Mutating a nanobody against a DUF4177 domain-containing protein

The target is a DUF4177 domain-containing protein from Chloroflexota: MTKWEYMYAKAYKEKIEEINGKDVGVFKPQGFLGGIMEGQPEVSEFLEKSGQDGWEVVGICPASEGASYWRLILKRPIS

The starting nanobody, numbered sequentially along its chain, is: QVQLVESGGGLVQAGDSLRVSCAGSGFTFKEYSMGWFRQAPGKEREFVASINLYFVINYADSVRGRFTISRDNAESMMYLQMNSLKPEDTAVYYCAAWRGLTLSRDRLSEVNYWGQGTQVTVSS

Structure prediction before any mutation:
């Protein structure tokens, strides 16, 4: 019997910001004025890795947060 | 050769804190999702906490607010800070690594690597 699980992602432009309502990545400060964001994928990288884990995109939509925000809905079978 | 090695377990009193660690070697740590599971005598291994490769964190309801998971990819380490420990937290704690973004209870066979476990005992 196939059942489905879902993943909801929010993106800003080409970067994934949230997965299932939780922030993606961690900011690592480097020096006084800068730092790096570790663990925040671009949408293309996210889709490639999600596909390898059996996820299929089933929808996208604009997000209400503003012009460059959008959401992705993915599903995969529960095994 | 892949290894996950837990450390930091021990005997503590109820209400105490304890930090357990998991050292990974033999694989590209940052490309894996990581998690903690525990097993008490006579019980099935149960999920405690996870931190995936994108730093998305999940906790079992029984530990939420008391336990904190973290990872340091530069040092290939994962940690579990356990505060306000209770006797029911007594178990062998295992670290786990898998390539997927999530690991449901029904998909434990997808764990690529398990550690040997570290005993945590909480006395009243």
């Amino acid at each position: 019997m196939t059942k489905w699980e879902y993943m909801y992602a929010k993106a800003y432009k080409e970067k994934i910001e949230e997965i299932n309502g939780k922030d993606v990545g961690v900011f690592k400060p480097q020096g006084f004025l800068g730092g790096i964001m570790e663990g925040q994928p671009e949408v293309s990288e996210f889709l490639e890795k999600s596909g390898q884990d059996g996820w299929e995109v089933v929808g996208i939509c604009p997000a209400s947060e503003g012009a460059s925000y959008w959401r992705l809905i993915l599903k995969r079978p529960i095994s | 050769q892949v290894q996950l090695v837990e450390s930091g377990g021990g005997l503590v009193q109820a209400g105490d804190s304890l930090r357990v660690s998991c050292a990974g070697s033999g694989f590209t740590f940052k490309e894996y999702s990581m998690g903690w599971f525990r097993q008490a005598p006579g019980k099935e291994r149960e999920f405690v906490a996870s931190i995936n490769l994108y730093f998305v964190i999940n906790y079992a309801d029984s530990v939420r607010g008391r336990f904190t998971i973290s990872r340091d990819n530069a040092e290939s380490m994962m940690y579990l800070q356990m505060n306000s420990l209770k006797p029911e937290d007594t178990a062998v704690y295992y670290c786990a690594a898998w390539r997927g973004l999530t690991l449901s209870r029904d998909r434990l066979s997808e764990v690529n690597y398990w550690g040997q476990g570290t005993q945590v005992t909480v006395s009243s």

Every structure and every verdict on binding here comes from computed prediction, not from measurement.

Round 1 makes the mutation L53E in the binder's CDR2, where the leucine only grazes the target's G39 and K49. The variant ranks lower than the starting design, which remains the incumbent. E53 forms a salt bridge with target K49, but binder L101 loses its backbone hydrogen bond to target D53. A charged group is costly to strip of water, and the new ion pair may not repay that cost.

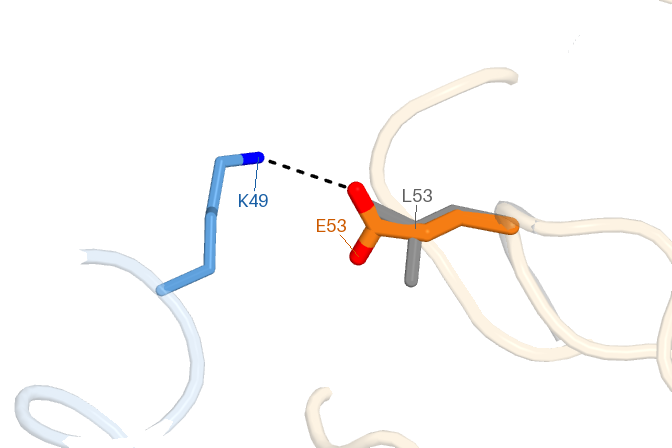
L53E beside target K49, with the old side chain in gray, the new one in orange and target residues in blue. Dashes in these pictures mark polar contacts in a single prediction; a bond that most other predictions lack is treated as absent in the text.

Round 2 tries F55G, also in CDR2. The phenylalanine lies against the target's G25, V26, E38 and G39. The predicted effect is strongly negative, and no reliable binding arrangement emerges. Glycines on a target leave the backbone exposed for a flat ring to cover, so removing the ring probably removes an anchor. It may also loosen the loop.

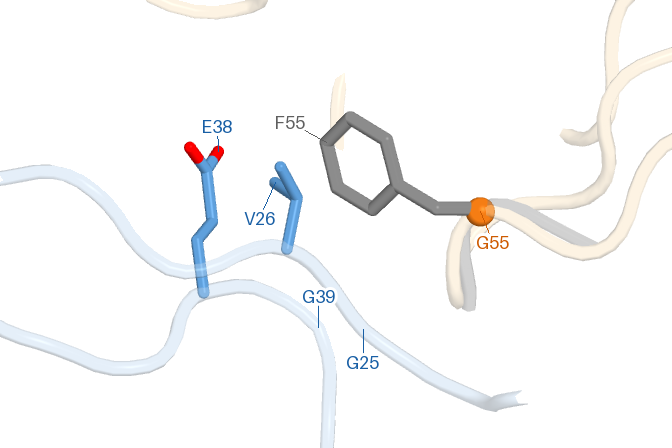
F55G laid onto the earlier design's pose, with target G25, V26, E38 and G39.

In round 3, L53S puts serine in place of the leucine that brushes target G39 and K49. This design ranks lower. Serine keeps the same faint contacts, while binder E31 gains a backbone hydrogen bond to target K49 and binder L101 settles against that lysine. These gains do not explain the drop, though the loss of nonpolar bulk might.

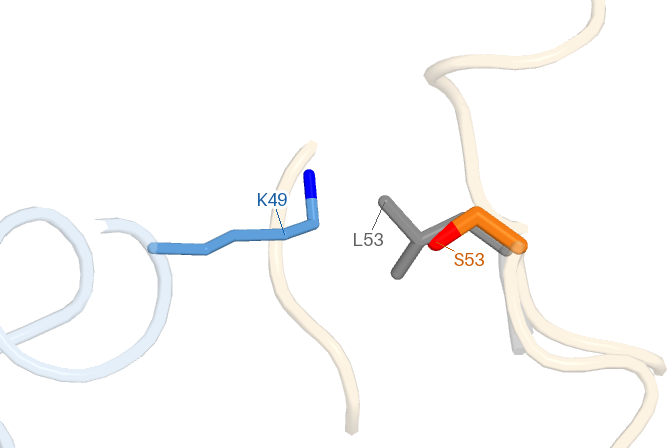
L53S with target K49.

Round 4 tests Y54S. This CDR2 tyrosine rests on the target's I19, V24, P41 and F46, and its backbone forms a hydrogen bond with the backbone of target G25. The variant ranks far lower, with no trustworthy placement on the target. Serine could in principle make the same backbone bond, so the likely loss is the ring that fills this hydrophobic patch.

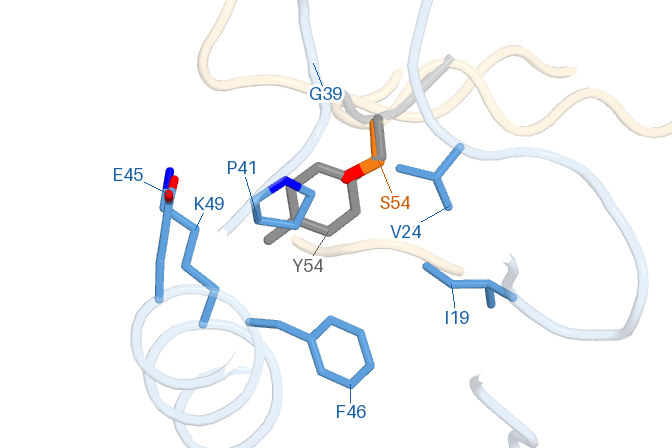
Y54S laid onto the earlier design's pose, with target residues including I19, V24, P41 and F46.

Round 5 brings F55R, replacing the ring that covers target G25, V26, E38 and G39. Its predicted effect is strongly negative, and the modelled complex is uncertain. Arginine could conceivably pair with target E38, but a flexible, charged chain seems a poor substitute for a rigid aromatic face.

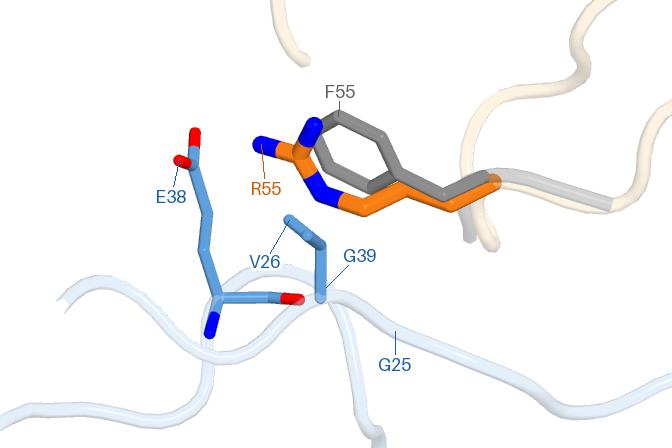
F55R laid onto the earlier design's pose, with target G25, V26, E38 and G39.

Round 6 moves to CDR3 with R99N. The arginine makes no consistent contact with the target. The variant ranks higher and becomes the incumbent. N99 forms a hydrogen bond with target K49, and binder L101 now leans on that lysine too. A short, neutral polar residue plausibly makes a better neighbor for lysine than a long, positive one does.

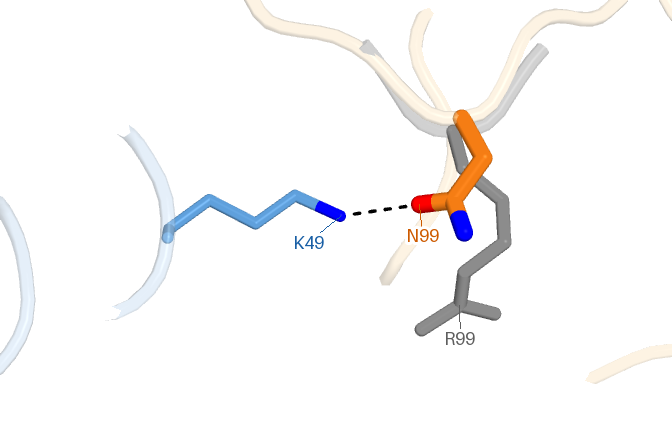
R99N with target K49.

In round 7, F55H puts histidine where phenylalanine meets target G25, V26, E38 and G39. It ranks lower than the incumbent. Histidine stays against G25, V26 and E38 but no longer covers G39, and binder V56 loses a contact with target I19. Unlike glycine and arginine, it retains a well-defined complex, which suggests that a flat ring does much of the job even when smaller and more polar.

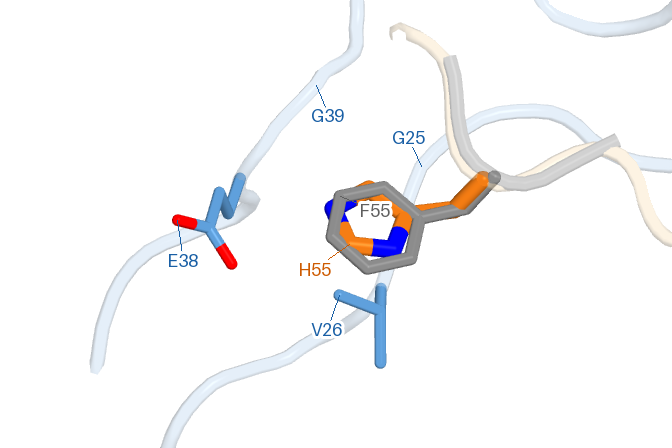
F55H with target G25, V26, E38 and G39.

Round 8 makes L53N, at the leucine lightly touching target G39 and K49. The predicted effect is negative and large. Asparagine grazes the same residues, so the contacts do not account for the fall. It is close to leucine in size, which hints that nonpolar character matters here.

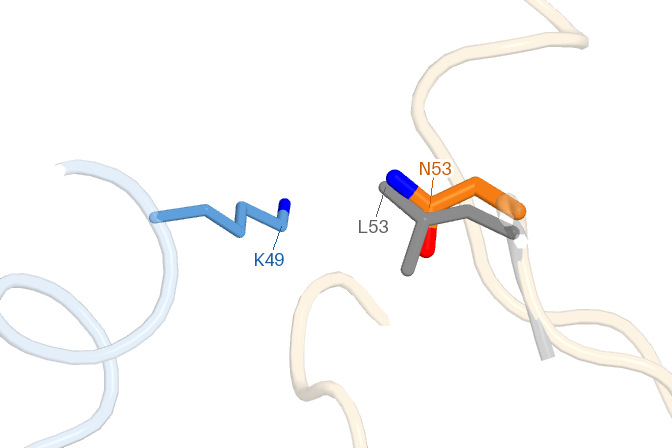
L53N with target K49.

Round 9 tests F55T, exchanging the ring over target G25, V26, E38 and G39 for a small, branched side chain. The design ranks far lower, and its position on the target cannot be assigned with confidence. Threonine presumably lacks the reach and flat surface to cover this site.

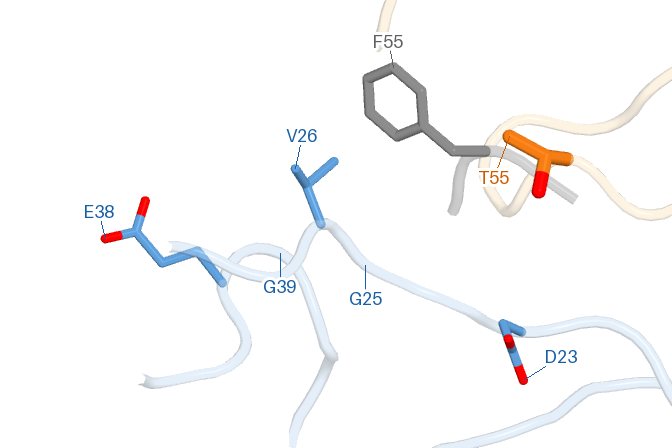
F55T with target D23, G25, V26, E38 and G39.

Round 10 tries L101F in CDR3. The leucine sits against target M7 and the helix residues F46, K49 and S50, with a backbone hydrogen bond to target D53. The variant ranks lower. Phenylalanine keeps the packing partners but loses the hydrogen bond. Its broad ring may fit awkwardly in a space better suited to an aliphatic side chain.

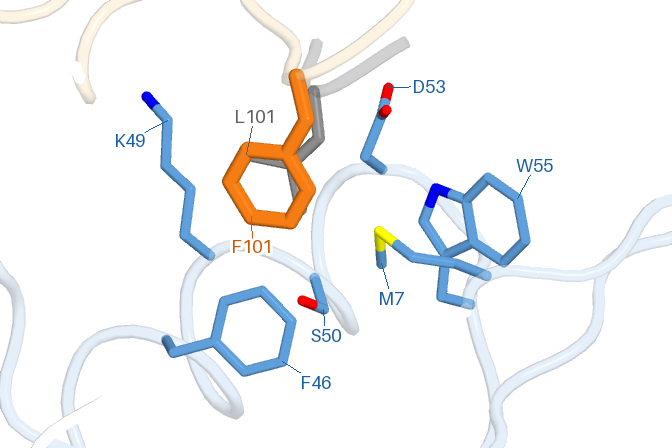
L101F with target M7, F46, K49, S50, D53 and W55.

Round 11 turns to CDR1 with E31Y, where the glutamate makes only glancing contact with target K49. Here the predicted effect is negative. Tyrosine touches the lysine just as lightly, so the contacts give no clear reason. One possibility is the loss of a long-range attraction between glutamate and lysine.

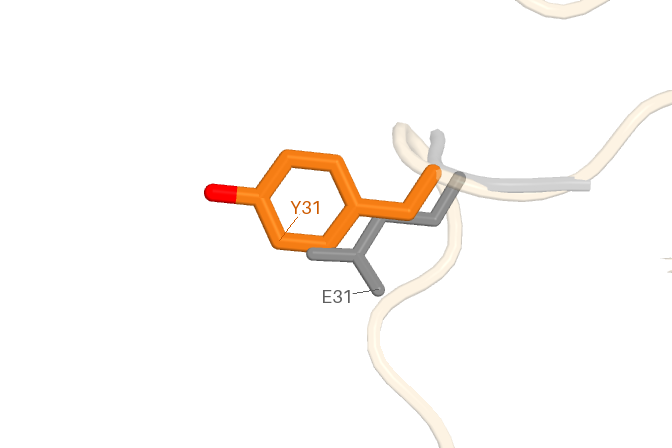
E31Y, with no target residue close enough to be drawn.

In round 12, F55L offers leucine in place of the phenylalanine lying on target G25, V26, E38 and G39. It ranks far lower and yields no dependable model of the complex. Leucine is hydrophobic yet fares worse than histidine, so this site appears to need a flat ring more than mere nonpolar bulk.

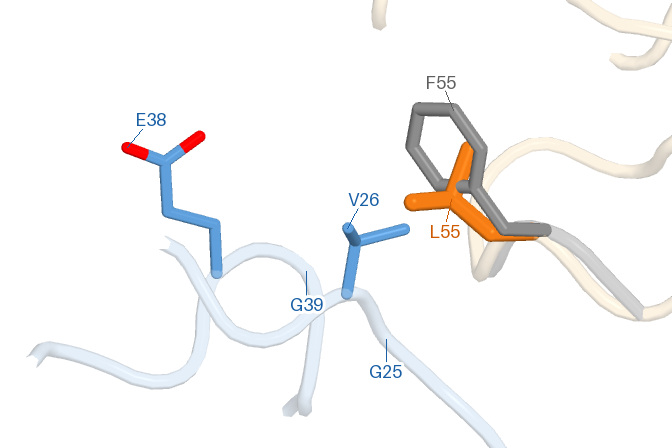
F55L with target G25, V26, E38 and G39.

Round 13 makes N99S, changing the asparagine that forms a hydrogen bond with target K49. The predicted effect is roughly neutral, and the incumbent keeps N99. S99 bonds to the same lysine through a backbone hydrogen bond. Since either small polar residue serves, the gain in round 6 may owe more to removing arginine than to the asparagine amide itself.

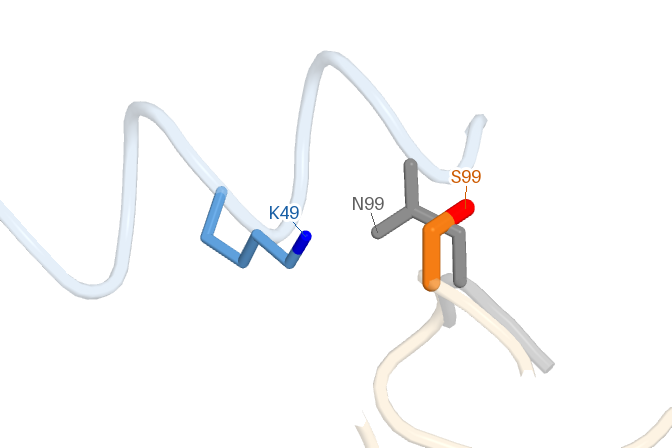
N99S with target K49.

Round 14 tests F55N, substituting an amide for the ring against target G25, V26, E38 and G39. The variant ranks far below the incumbent, and its docking is unresolved. The amide is planar, but probably too small and too polar to stand in for an aromatic ring.

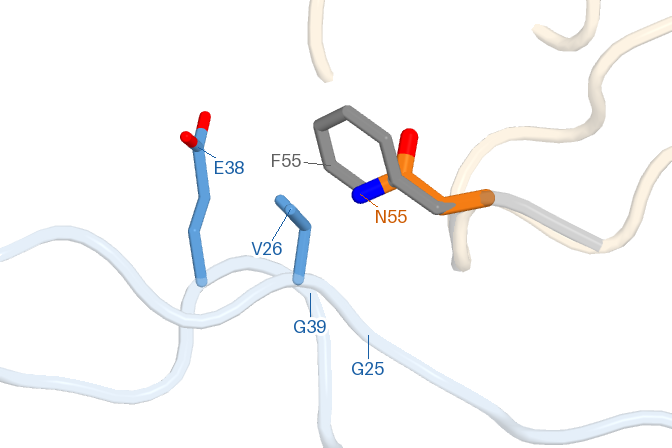
F55N laid onto the earlier design's pose, with target G25, V26, E38 and G39.

Round 15 tries Y54T, at the tyrosine that contacts target I19, V24, P41 and F46 and pairs its backbone with target G25. A large negative effect is predicted, with no convincing bound arrangement. Threonine offers a methyl group beyond what serine has, but likely still leaves most of the hydrophobic patch unfilled.

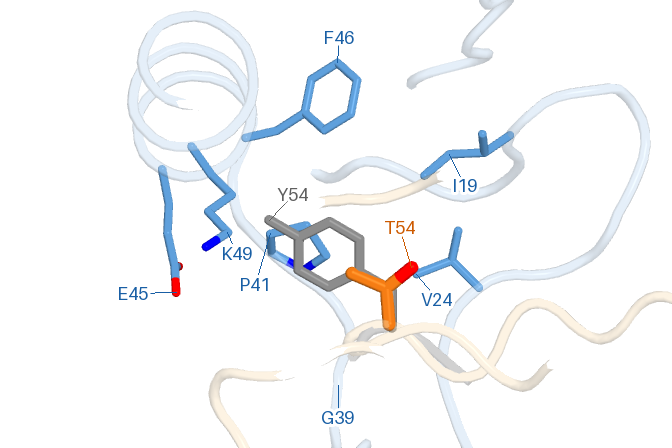
Y54T laid onto the earlier design's pose, with target residues including I19, V24, P41 and F46.

In round 16, L53H replaces the leucine skimming target G39 and K49. This design ranks far lower and cannot be placed reliably. Every replacement tried here is more polar than leucine, and every one loses ground. The leucine may help shape CDR2 and position its neighbors Y54 and F55, a role that its sparse target contacts would not reveal.

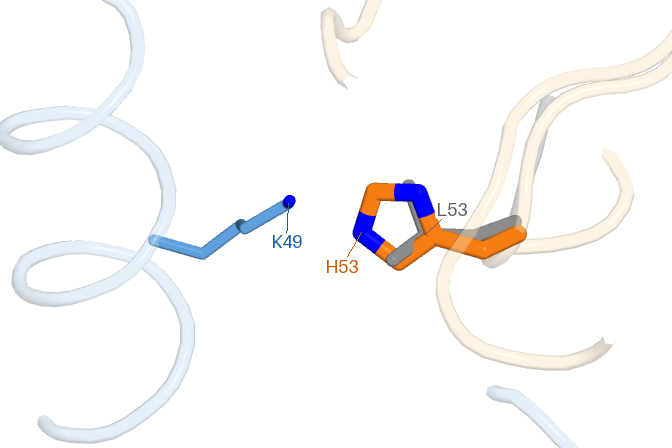
L53H with target K49.

Round 17 makes L101I, at the leucine that nestles against target M7, F46, K49 and S50 and has a backbone hydrogen bond to target D53. The predicted effect is positive, and the variant takes over as incumbent, carrying R99N with it. Isoleucine keeps all those contacts, while binder V56 loses its contact with target I19, so the contacts do not explain the gain. Branching nearer the backbone may steady the loop or fit the helix more snugly.

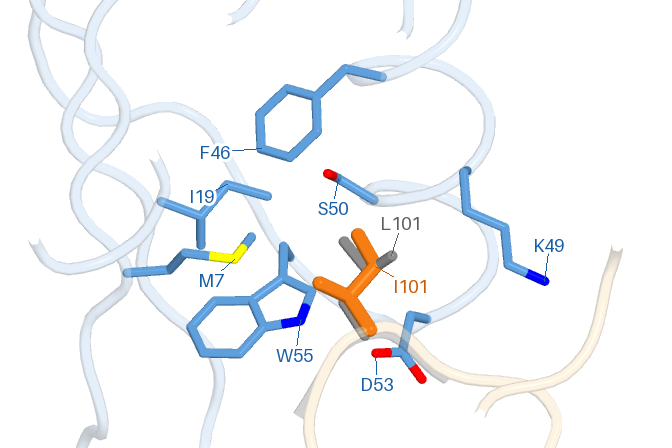
L101I with target residues including M7, F46, K49, S50 and D53.

Round 18 tests W98R in CDR3, where the tryptophan has no lasting contact with the target. The variant ranks far higher and is the new incumbent. R98 forms a salt bridge with target D53, although it also comes near the positive target R76. Binder E31 gains a backbone hydrogen bond to target K49, and binder I101 loses contact with target F46. Binder R107 recovers a salt bridge with target E5 seen in the starting design, and likewise approaches R76. The likely benefit is that a side chain with no steady partner now pairs with an acidic residue, perhaps settling the rest of CDR3 as well.

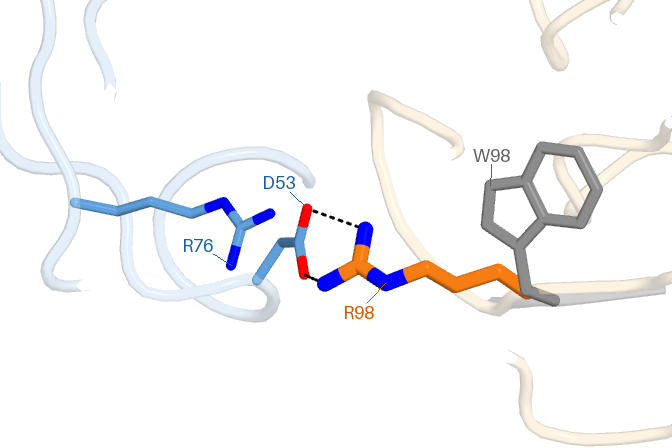
W98R with target D53 and R76.

Round 19 tries I101V. The isoleucine now touches target M7, K49 and S50 and retains the backbone hydrogen bond to target D53. The variant ranks about level with the incumbent, so I101 stays. Valine keeps the packing but loses the hydrogen bond at no evident cost, which cautions against blaming that bond alone for the L101F result. A compact, beta-branched side chain seems to be what suits this position.

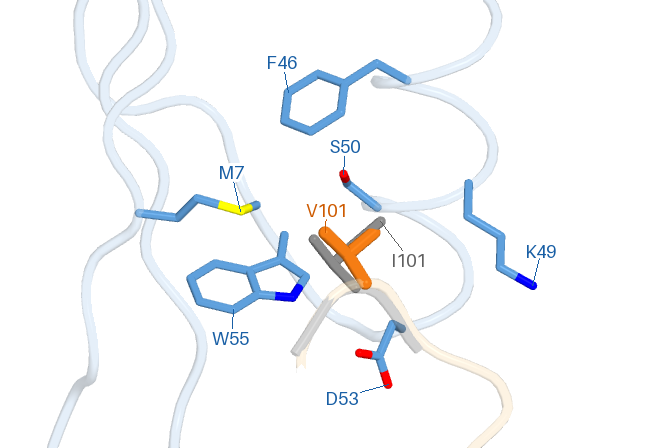
I101V with target M7, F46, K49, S50, D53 and W55.

The best design overall is the one from round 18, combining W98R, R99N and L101I. It ranks far higher than the start, and its interface is predicted with confidence.

Its sequence is: QVQLVESGGGLVQAGDSLRVSCAGSGFTFKEYSMGWFRQAPGKEREFVASINLYFVINYADSVRGRFTISRDNAESMMYLQMNSLKPEDTAVYYCAARNGITLSRDRLSEVNYWGQGTQVTVSS

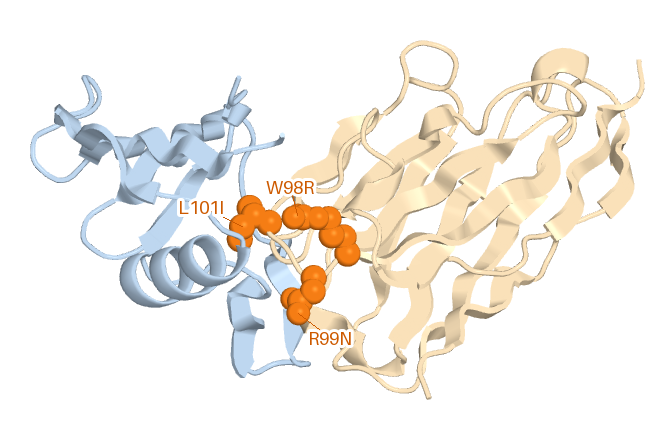
The whole final complex, with the target in pale blue, the binder in pale orange and the side chains that differ from the start as orange spheres.

For this target, the predictions favor an aromatic anchor in the binder's CDR2. Y54 covers the hydrophobic patch of target I19, V24, P41 and F46, and F55 lies across target G25, V26, E38 and G39. Small polar residues at 54 and non-aromatic residues at 55 are to be avoided, and even histidine at 55 falls short. The neighboring L53, which rests against target K49 in the final model, is better left as leucine than made polar or charged. Binder V56, I57 and N58 meet target K22, and framework N73 bonds to target E38, but these positions are untested.

In CDR3, the predictions favor arginine at 98 to pair with target D53, a small neutral polar residue rather than arginine at 99 beside target K49, and isoleucine or valine rather than phenylalanine at 101, against target M7 and the helix. Binder R107 and E110, also untested, add salt bridges to target E5 and R76 respectively, and in CDR1 glutamate is preferred to tyrosine at 31. Charge pairing is favored where it gives an unengaged position a partner, as at 98, but not at the expense of the nonpolar and aromatic residues of CDR2.